# Editing a nanobody against a DUF433 protein

The target was a DUF433 domain-containing protein from Chloroflexota.

Target sequence: MSAPAIAGYRYITSVPEISGGRPIIRGTRTPVKTIVGYYKMGLSVEEILEGLPHLTPAQVYEALSYYHDHQAEIERDIEESRVERLIERYGLEVTADGRIVAQEDRES

Starting nanobody, numbered sequentially rather than by an antibody scheme: QLQLVESGGGLVQAGGSLRLSCTASGFTFYMGWFRQGPGKEREFVASIDGFGFDLNYADSVKGRFTISRDNAKNTLYLQMNSLKSEDTAVYYCAASKYYLDRPMYSESYFDYWGKGTRVTVSS

Everything said here about binding comes from computed structures and outcomes, none of them measured.

## Step 1: Leu100Asp

The binder's Leu100 rested against target Pro53. With aspartate there, the design was inferior by the score and had no reliable pose. A charged group probably made a poor partner for the nonpolar proline ring.

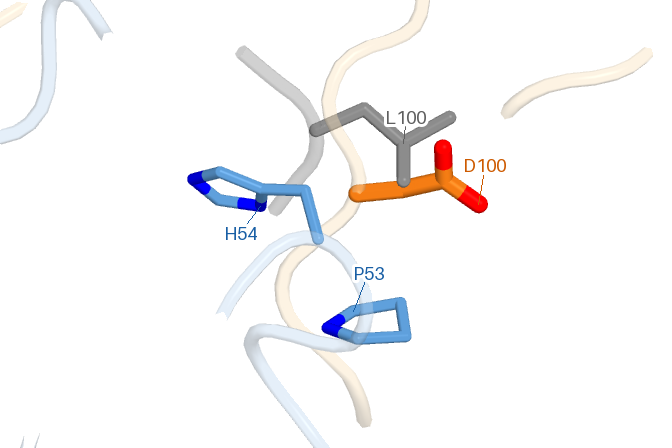
Leu100Asp overlaid on the earlier pose near target Pro53 and His54, with the old side chain gray, the new one orange and target residues blue. Each close-up shows one of several predicted models, with close polar atoms joined by dashes; the text counts only contacts that most of the models share.

## Step 2: Phe27Leu

Binder Phe27 contacted target Tyr38 and Met41. The score put the leucine variant below the baseline, still the starting design. Its placement was uncertain, but leucine may have lacked the reach and flat face to cover both residues.

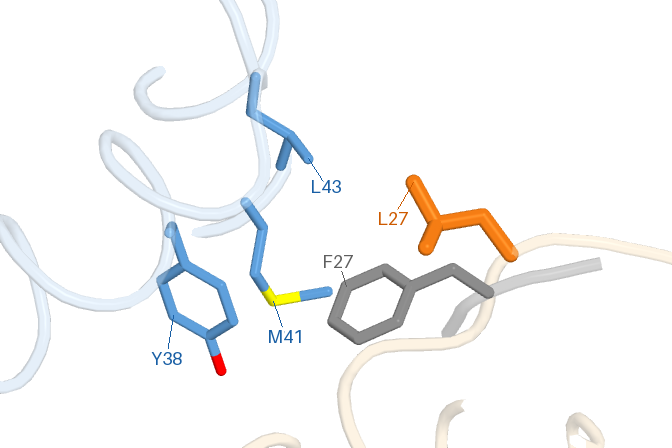
Phe27Leu overlaid on the earlier pose, with target Tyr38, Met41 and Leu43.

## Step 3: Gly50Ala and Tyr98Val

Binder Gly50 hydrogen-bonded through its backbone to target Tyr38, while binder Tyr98 lay against target Gly51 and Pro53. The pair was superior by the score and became the baseline.

Ala50 packed against Tyr38 in place of the hydrogen bond, and Val98 kept the tyrosine's partners. Elsewhere, binder Asp101 lost a hydrogen bond to target Thr30. The added methyl may have improved the nonpolar fit, but neither edit was tested alone.

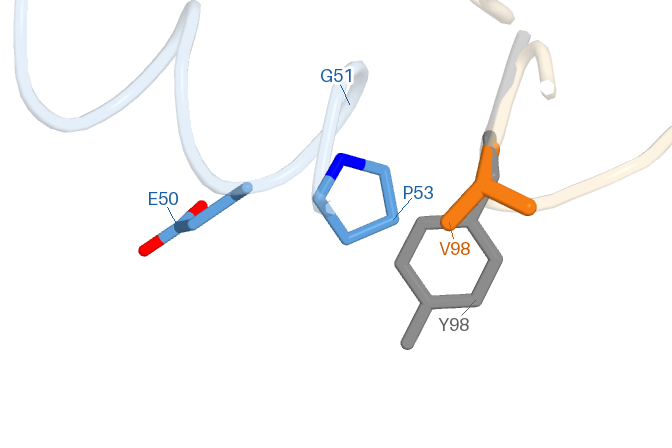
Tyr98Val beside target Glu50, Gly51 and Pro53.

## Step 4: Phe29Trp

Binder Phe29 sat among target Tyr38, Leu43 and Gly51. Tryptophan proved far inferior by the score, with no dependable pose. Its larger double ring was plausibly too bulky for that space.

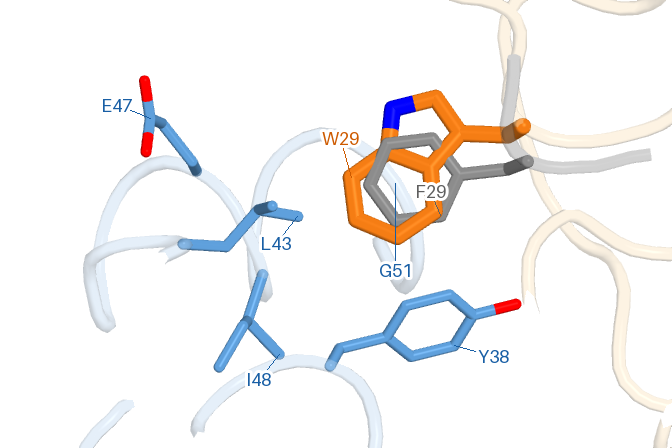
Phe29Trp among target Tyr38, Leu43, Glu47, Ile48 and Gly51.

## Step 5: Leu100Met

Methionine replaced binder Leu100, which touched target Pro53. By the score this was inferior, and the binder could not be placed with confidence. Since both a charged and a nonpolar replacement fell short, leucine's branched shape may have mattered.

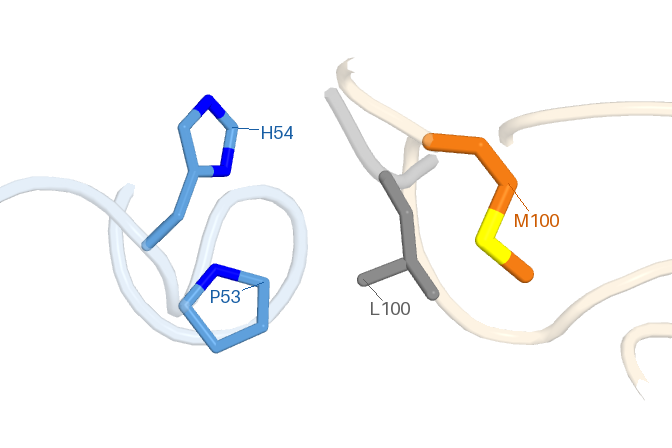
Leu100Met near target Pro53 and His54.

## Step 6: Phe29Arg and Leu55Asp

Binder Phe29 nestled against target Tyr38, Leu43 and Gly51, whereas binder Leu55 only grazed target Glu88. The double edit was far inferior by the score and gave no trustworthy pose. Arginine may have buried a charge, or aspartate may have repelled Glu88; their effects could not be separated.

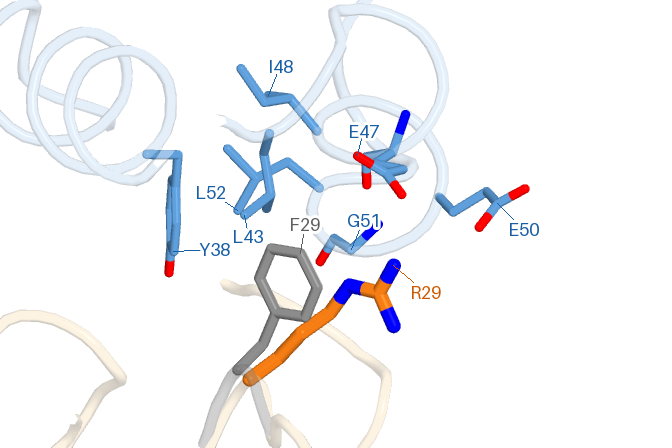
Phe29Arg overlaid on the earlier pose, with target residues including Tyr38, Leu43 and Gly51.

## Step 7: Phe29Val

This edit shrank binder Phe29 where it met target Tyr38, Leu43 and Gly51. The result was inferior by the score, and its pose was unsettled. Valine probably underfilled the site, which, together with the tryptophan result, suggested a preference for phenylalanine's size.

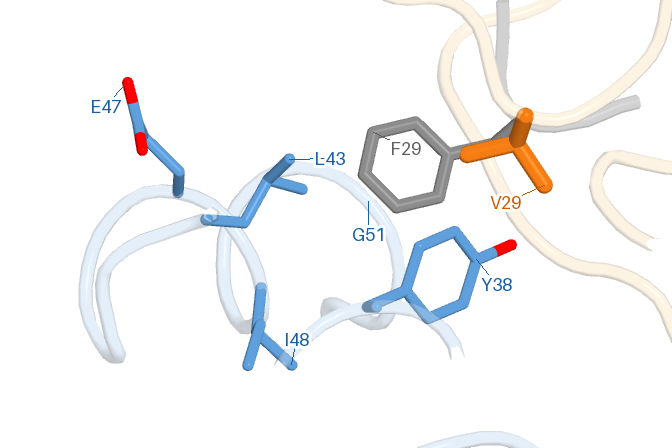
Phe29Val among target Tyr38, Leu43, Glu47, Ile48 and Gly51.

## Step 8: Phe53Glu and Leu55Trp

Binder Phe53 leaned on target Lys33, Thr34 and Ser81, and binder Leu55 brushed target Glu88. The score rated the variant far inferior. No convincing pose emerged, and either the lost phenyl ring or tryptophan's bulk could have been responsible.

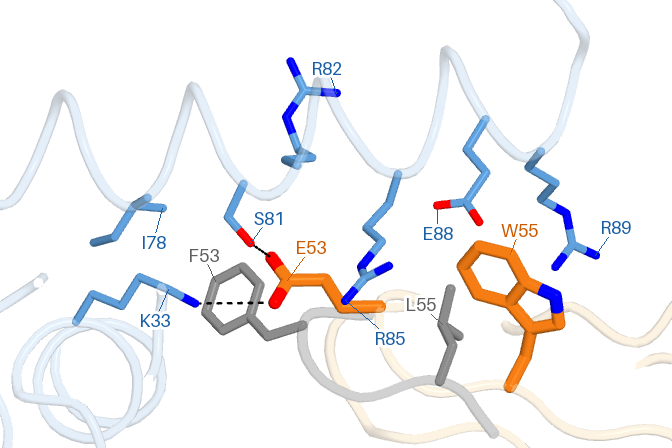
Phe53Glu and Leu55Trp with target residues including Lys33, Ser81, Arg85 and Glu88.

## Step 9: Gly52Gln and Phe53His

Binder Gly52 made marginal contact with target Arg85, while binder Phe53 covered target Lys33, Thr34 and Ser81. Changing both left a design far inferior by the score, without a reliable pose. Histidine may have been too polar, or the loop may have needed glycine's flexibility.

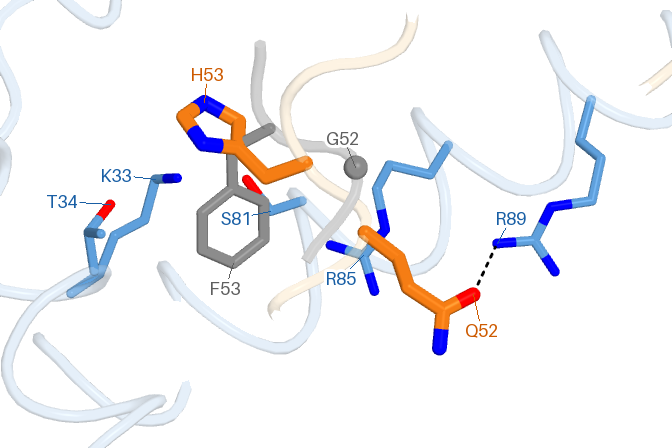
Gly52Gln and Phe53His near target Lys33, Thr34, Ser81, Arg85 and Arg89.

## Step 10: Phe29Met and Asp101Tyr

Binder Phe29 contacted target Tyr38, Leu43 and Gly51. Binder Asp101 lay against target Thr28, Arg29 and His54, hydrogen-bonding to the Arg29 backbone. Together the edits were far inferior by the score. The pose was uncertain, and disturbing either the aromatic contact or the polar one could have explained the drop.

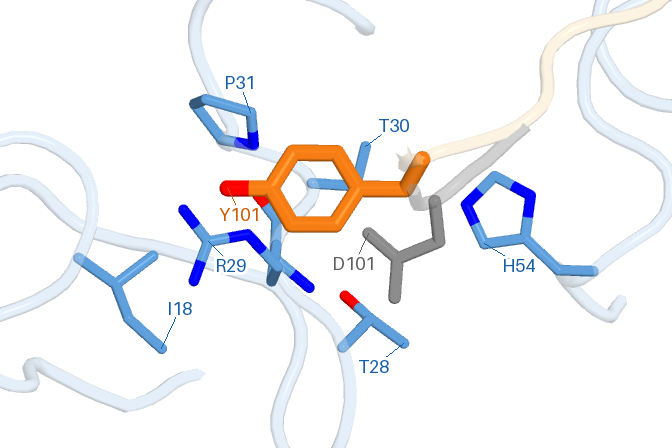
Asp101Tyr overlaid on the earlier pose, with target residues including Thr28, Arg29, Thr30 and His54.

## Step 11: Asp101Tyr

Here only binder Asp101, the hydrogen-bond partner of target Arg29's backbone, was changed. Tyrosine was far inferior by the score and yielded no dependable pose. This edit alone therefore sufficed for a large loss, leaving the effect of Phe29Met unknown. A bulky ring probably could not mimic a compact carboxylate against the target loop.

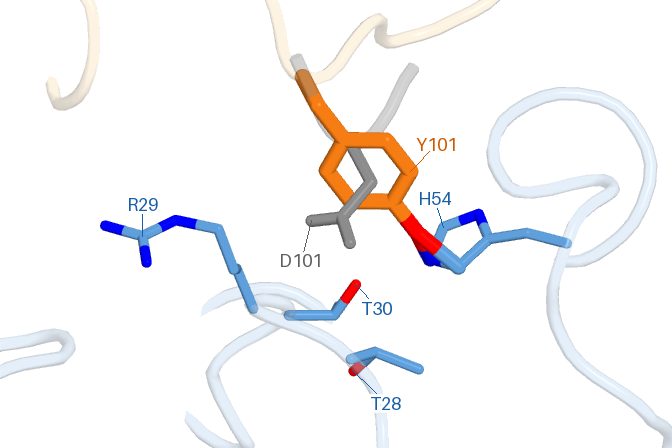
Asp101Tyr beside target Thr28, Arg29, Thr30 and His54.

## Step 12: Tyr109Asp

Binder Tyr109 had no consistent contact with the target. Aspartate came out superior by the score and was carried forward. It made no lasting contact either, so the interface contacts did not explain the gain.

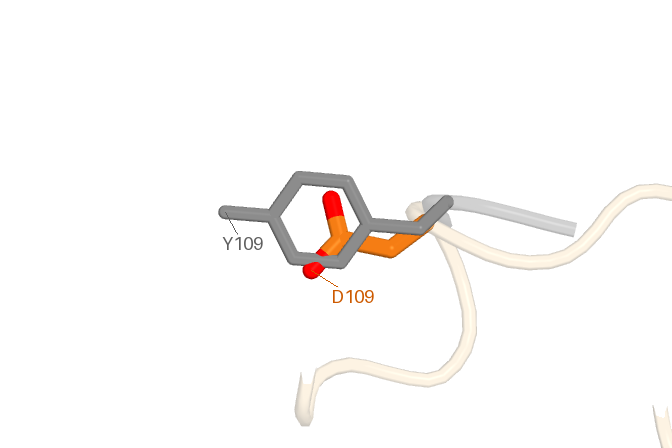
Tyr109Asp, with no target residue near enough to draw.

## Step 13: Asp101Leu

Leucine replaced binder Asp101 beside target Thr28, Arg29 and His54. By the score, the variant was far inferior to the new baseline, and its placement was unresolved. Leucine is roughly aspartate's shape, but its side chain cannot hydrogen-bond, suggesting that this site needed polarity as well as modest size.

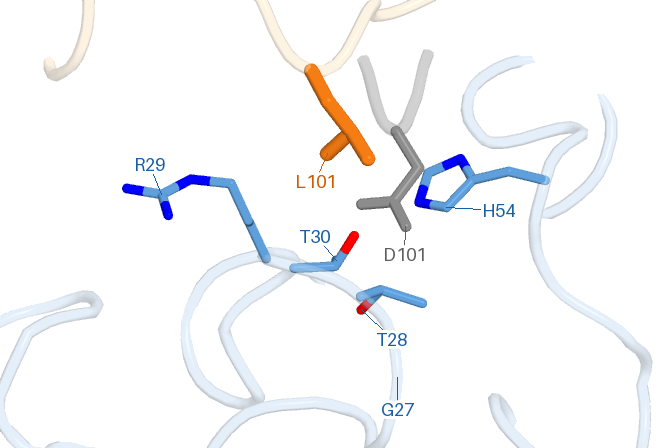
Asp101Leu near target Gly27, Thr28, Arg29, Thr30 and His54.

## Step 14: Tyr99Gln

Binder Tyr99 touched target Leu52 and shared a backbone-to-backbone hydrogen bond with target Gly51. Glutamine was superior by the score and joined the baseline.

Gln99 kept both interactions and added a hydrogen bond to target Tyr38, a likely source of the gain, since a flexible amide pairs well with a tyrosine hydroxyl. Binder Leu55 also gained contact with target Arg85, and binder Asp101 bonded to target Thr30's backbone, although binder Leu100 came away from target Pro53.

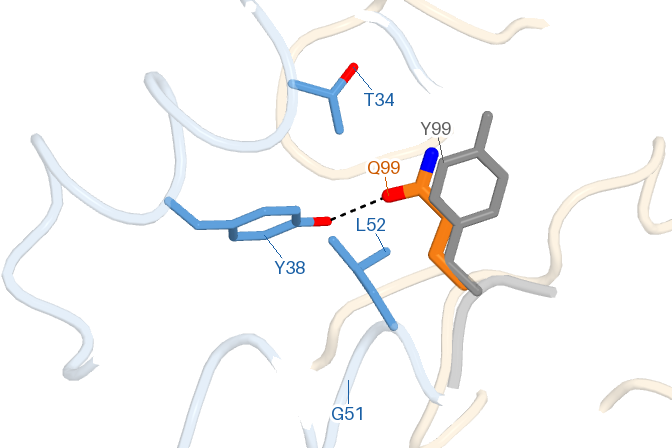
Tyr99Gln with target Thr34, Tyr38, Gly51 and Leu52.

## Step 15: Phe51Pro

Binder Phe51 lay across target Gly37, Tyr38 and Met41, on a helix. The score ranked proline superior, making this the baseline.

Pro51 retained Gly37 and Tyr38, and binder Ala50 picked up Met41. Binder Phe27 and Phe29 reached target Leu43 and Leu52, respectively, while binder Ser68 and Tyr77 lost contact with target Arg89. The smaller, more rigid proline may have let its neighbors settle onto the nonpolar patch.

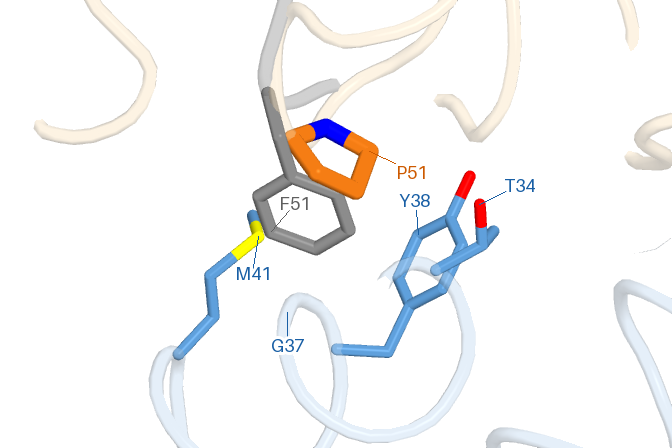
Phe51Pro, with the old binder overlaid on the new pose, near target Thr34, Gly37, Tyr38 and Met41.

## Step 16: Lys97Arg

Binder Lys97 only skimmed target Glu50 and Gly51. Arginine was about level by the score and was not kept. Its contact was equally faint, so exchanging positive side chains at this edge probably mattered little.

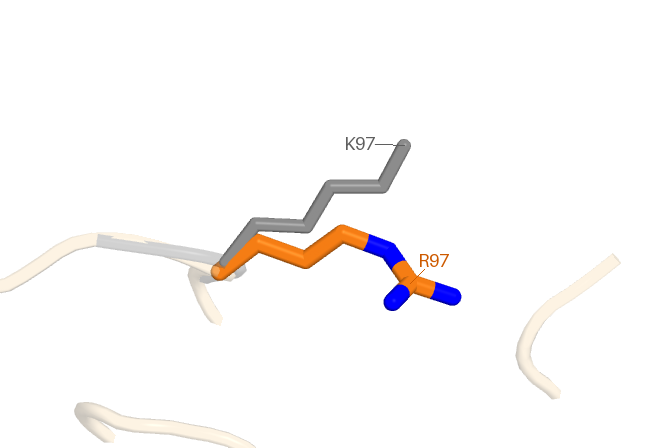
Lys97Arg, with no target residue within drawing range.

## Step 17: Leu55Ile

Binder Leu55 rested on target Arg85. The score was essentially unchanged with isoleucine, and leucine stayed. Ile55 held the same contact, and binder Thr66 gained one with target Arg89. Either isomer seemed able to lie along Arg85's side chain.

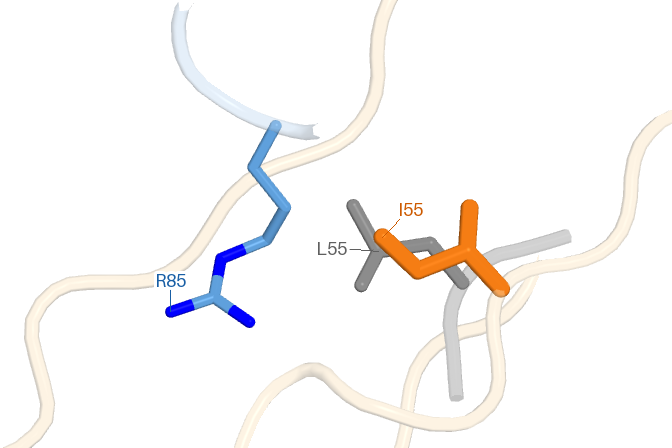
Leu55Ile beside target Arg85.

## Step 18: Asp101Thr

In this baseline, binder Asp101 contacted target Thr28, Arg29 and His54, hydrogen-bonding to the backbones of Arg29 and Thr30 and to the Thr30 side chain. Threonine was inferior by the score.

Thr101 lost those bonds and merely brushed Arg29, Thr30 and His54. Binder Pro51 and Phe53 gained contacts with target Met41 and Gly37, respectively, while binder Phe29 lost target Leu52. A lone hydroxyl apparently could not replace the carboxylate.

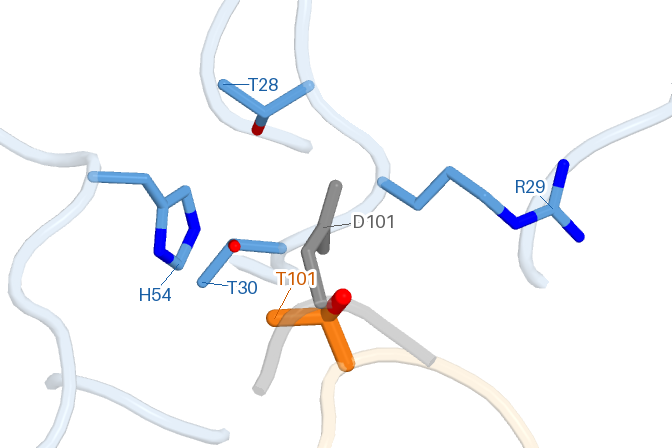
Asp101Thr beside target Thr28, Arg29, Thr30 and His54.

## The best design

The step 15 baseline ranked highest. It carried Gly50Ala, Phe51Pro, Tyr98Val, Tyr99Gln and Tyr109Asp, was far superior to the start by the score, and had a confidently predicted interface.

Final sequence: QLQLVESGGGLVQAGGSLRLSCTASGFTFYMGWFRQGPGKEREFVASIDAPGFDLNYADSVKGRFTISRDNAKNTLYLQMNSLKSEDTAVYYCAASKVQLDRPMYSESDFDYWGKGTRVTVSS

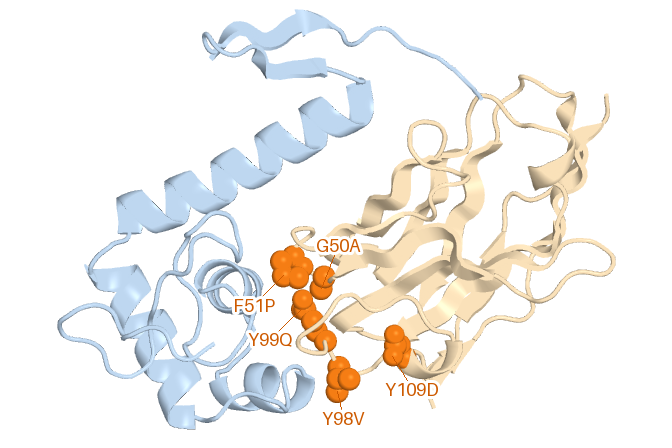
The final complex, with the target pale blue, the binder pale orange and side chains that differ from the start as orange spheres.

## What this target wants from a binder

The predictions favored close nonpolar packing around target Tyr38, Met41 and Leu43, supplied by binder Phe27 and Phe29 alongside compact Ala50 and Pro51. Binder Phe53 covered a second patch around target Lys33, Thr34, Ile78 and Ser81, although it was only edited in pairs. Binder Val98 sat on target Gly51 and Pro53.

For polar contacts, they favored binder Gln99 bonding to target Tyr38 and, especially, binder Asp101 bonding to the target's Arg29–Thr30 loop. On the binder's periphery, position 55 accepted leucine or isoleucine, position 97 accepted lysine or arginine, and Asp109 was preferred for unclear reasons.

The binder edits to avoid, by these predictions, were replacing Asp101, enlarging or shrinking Phe29, and trimming Phe27 to leucine. Aspartate and methionine were also disfavored in place of Leu100, at least while it still touched target Pro53.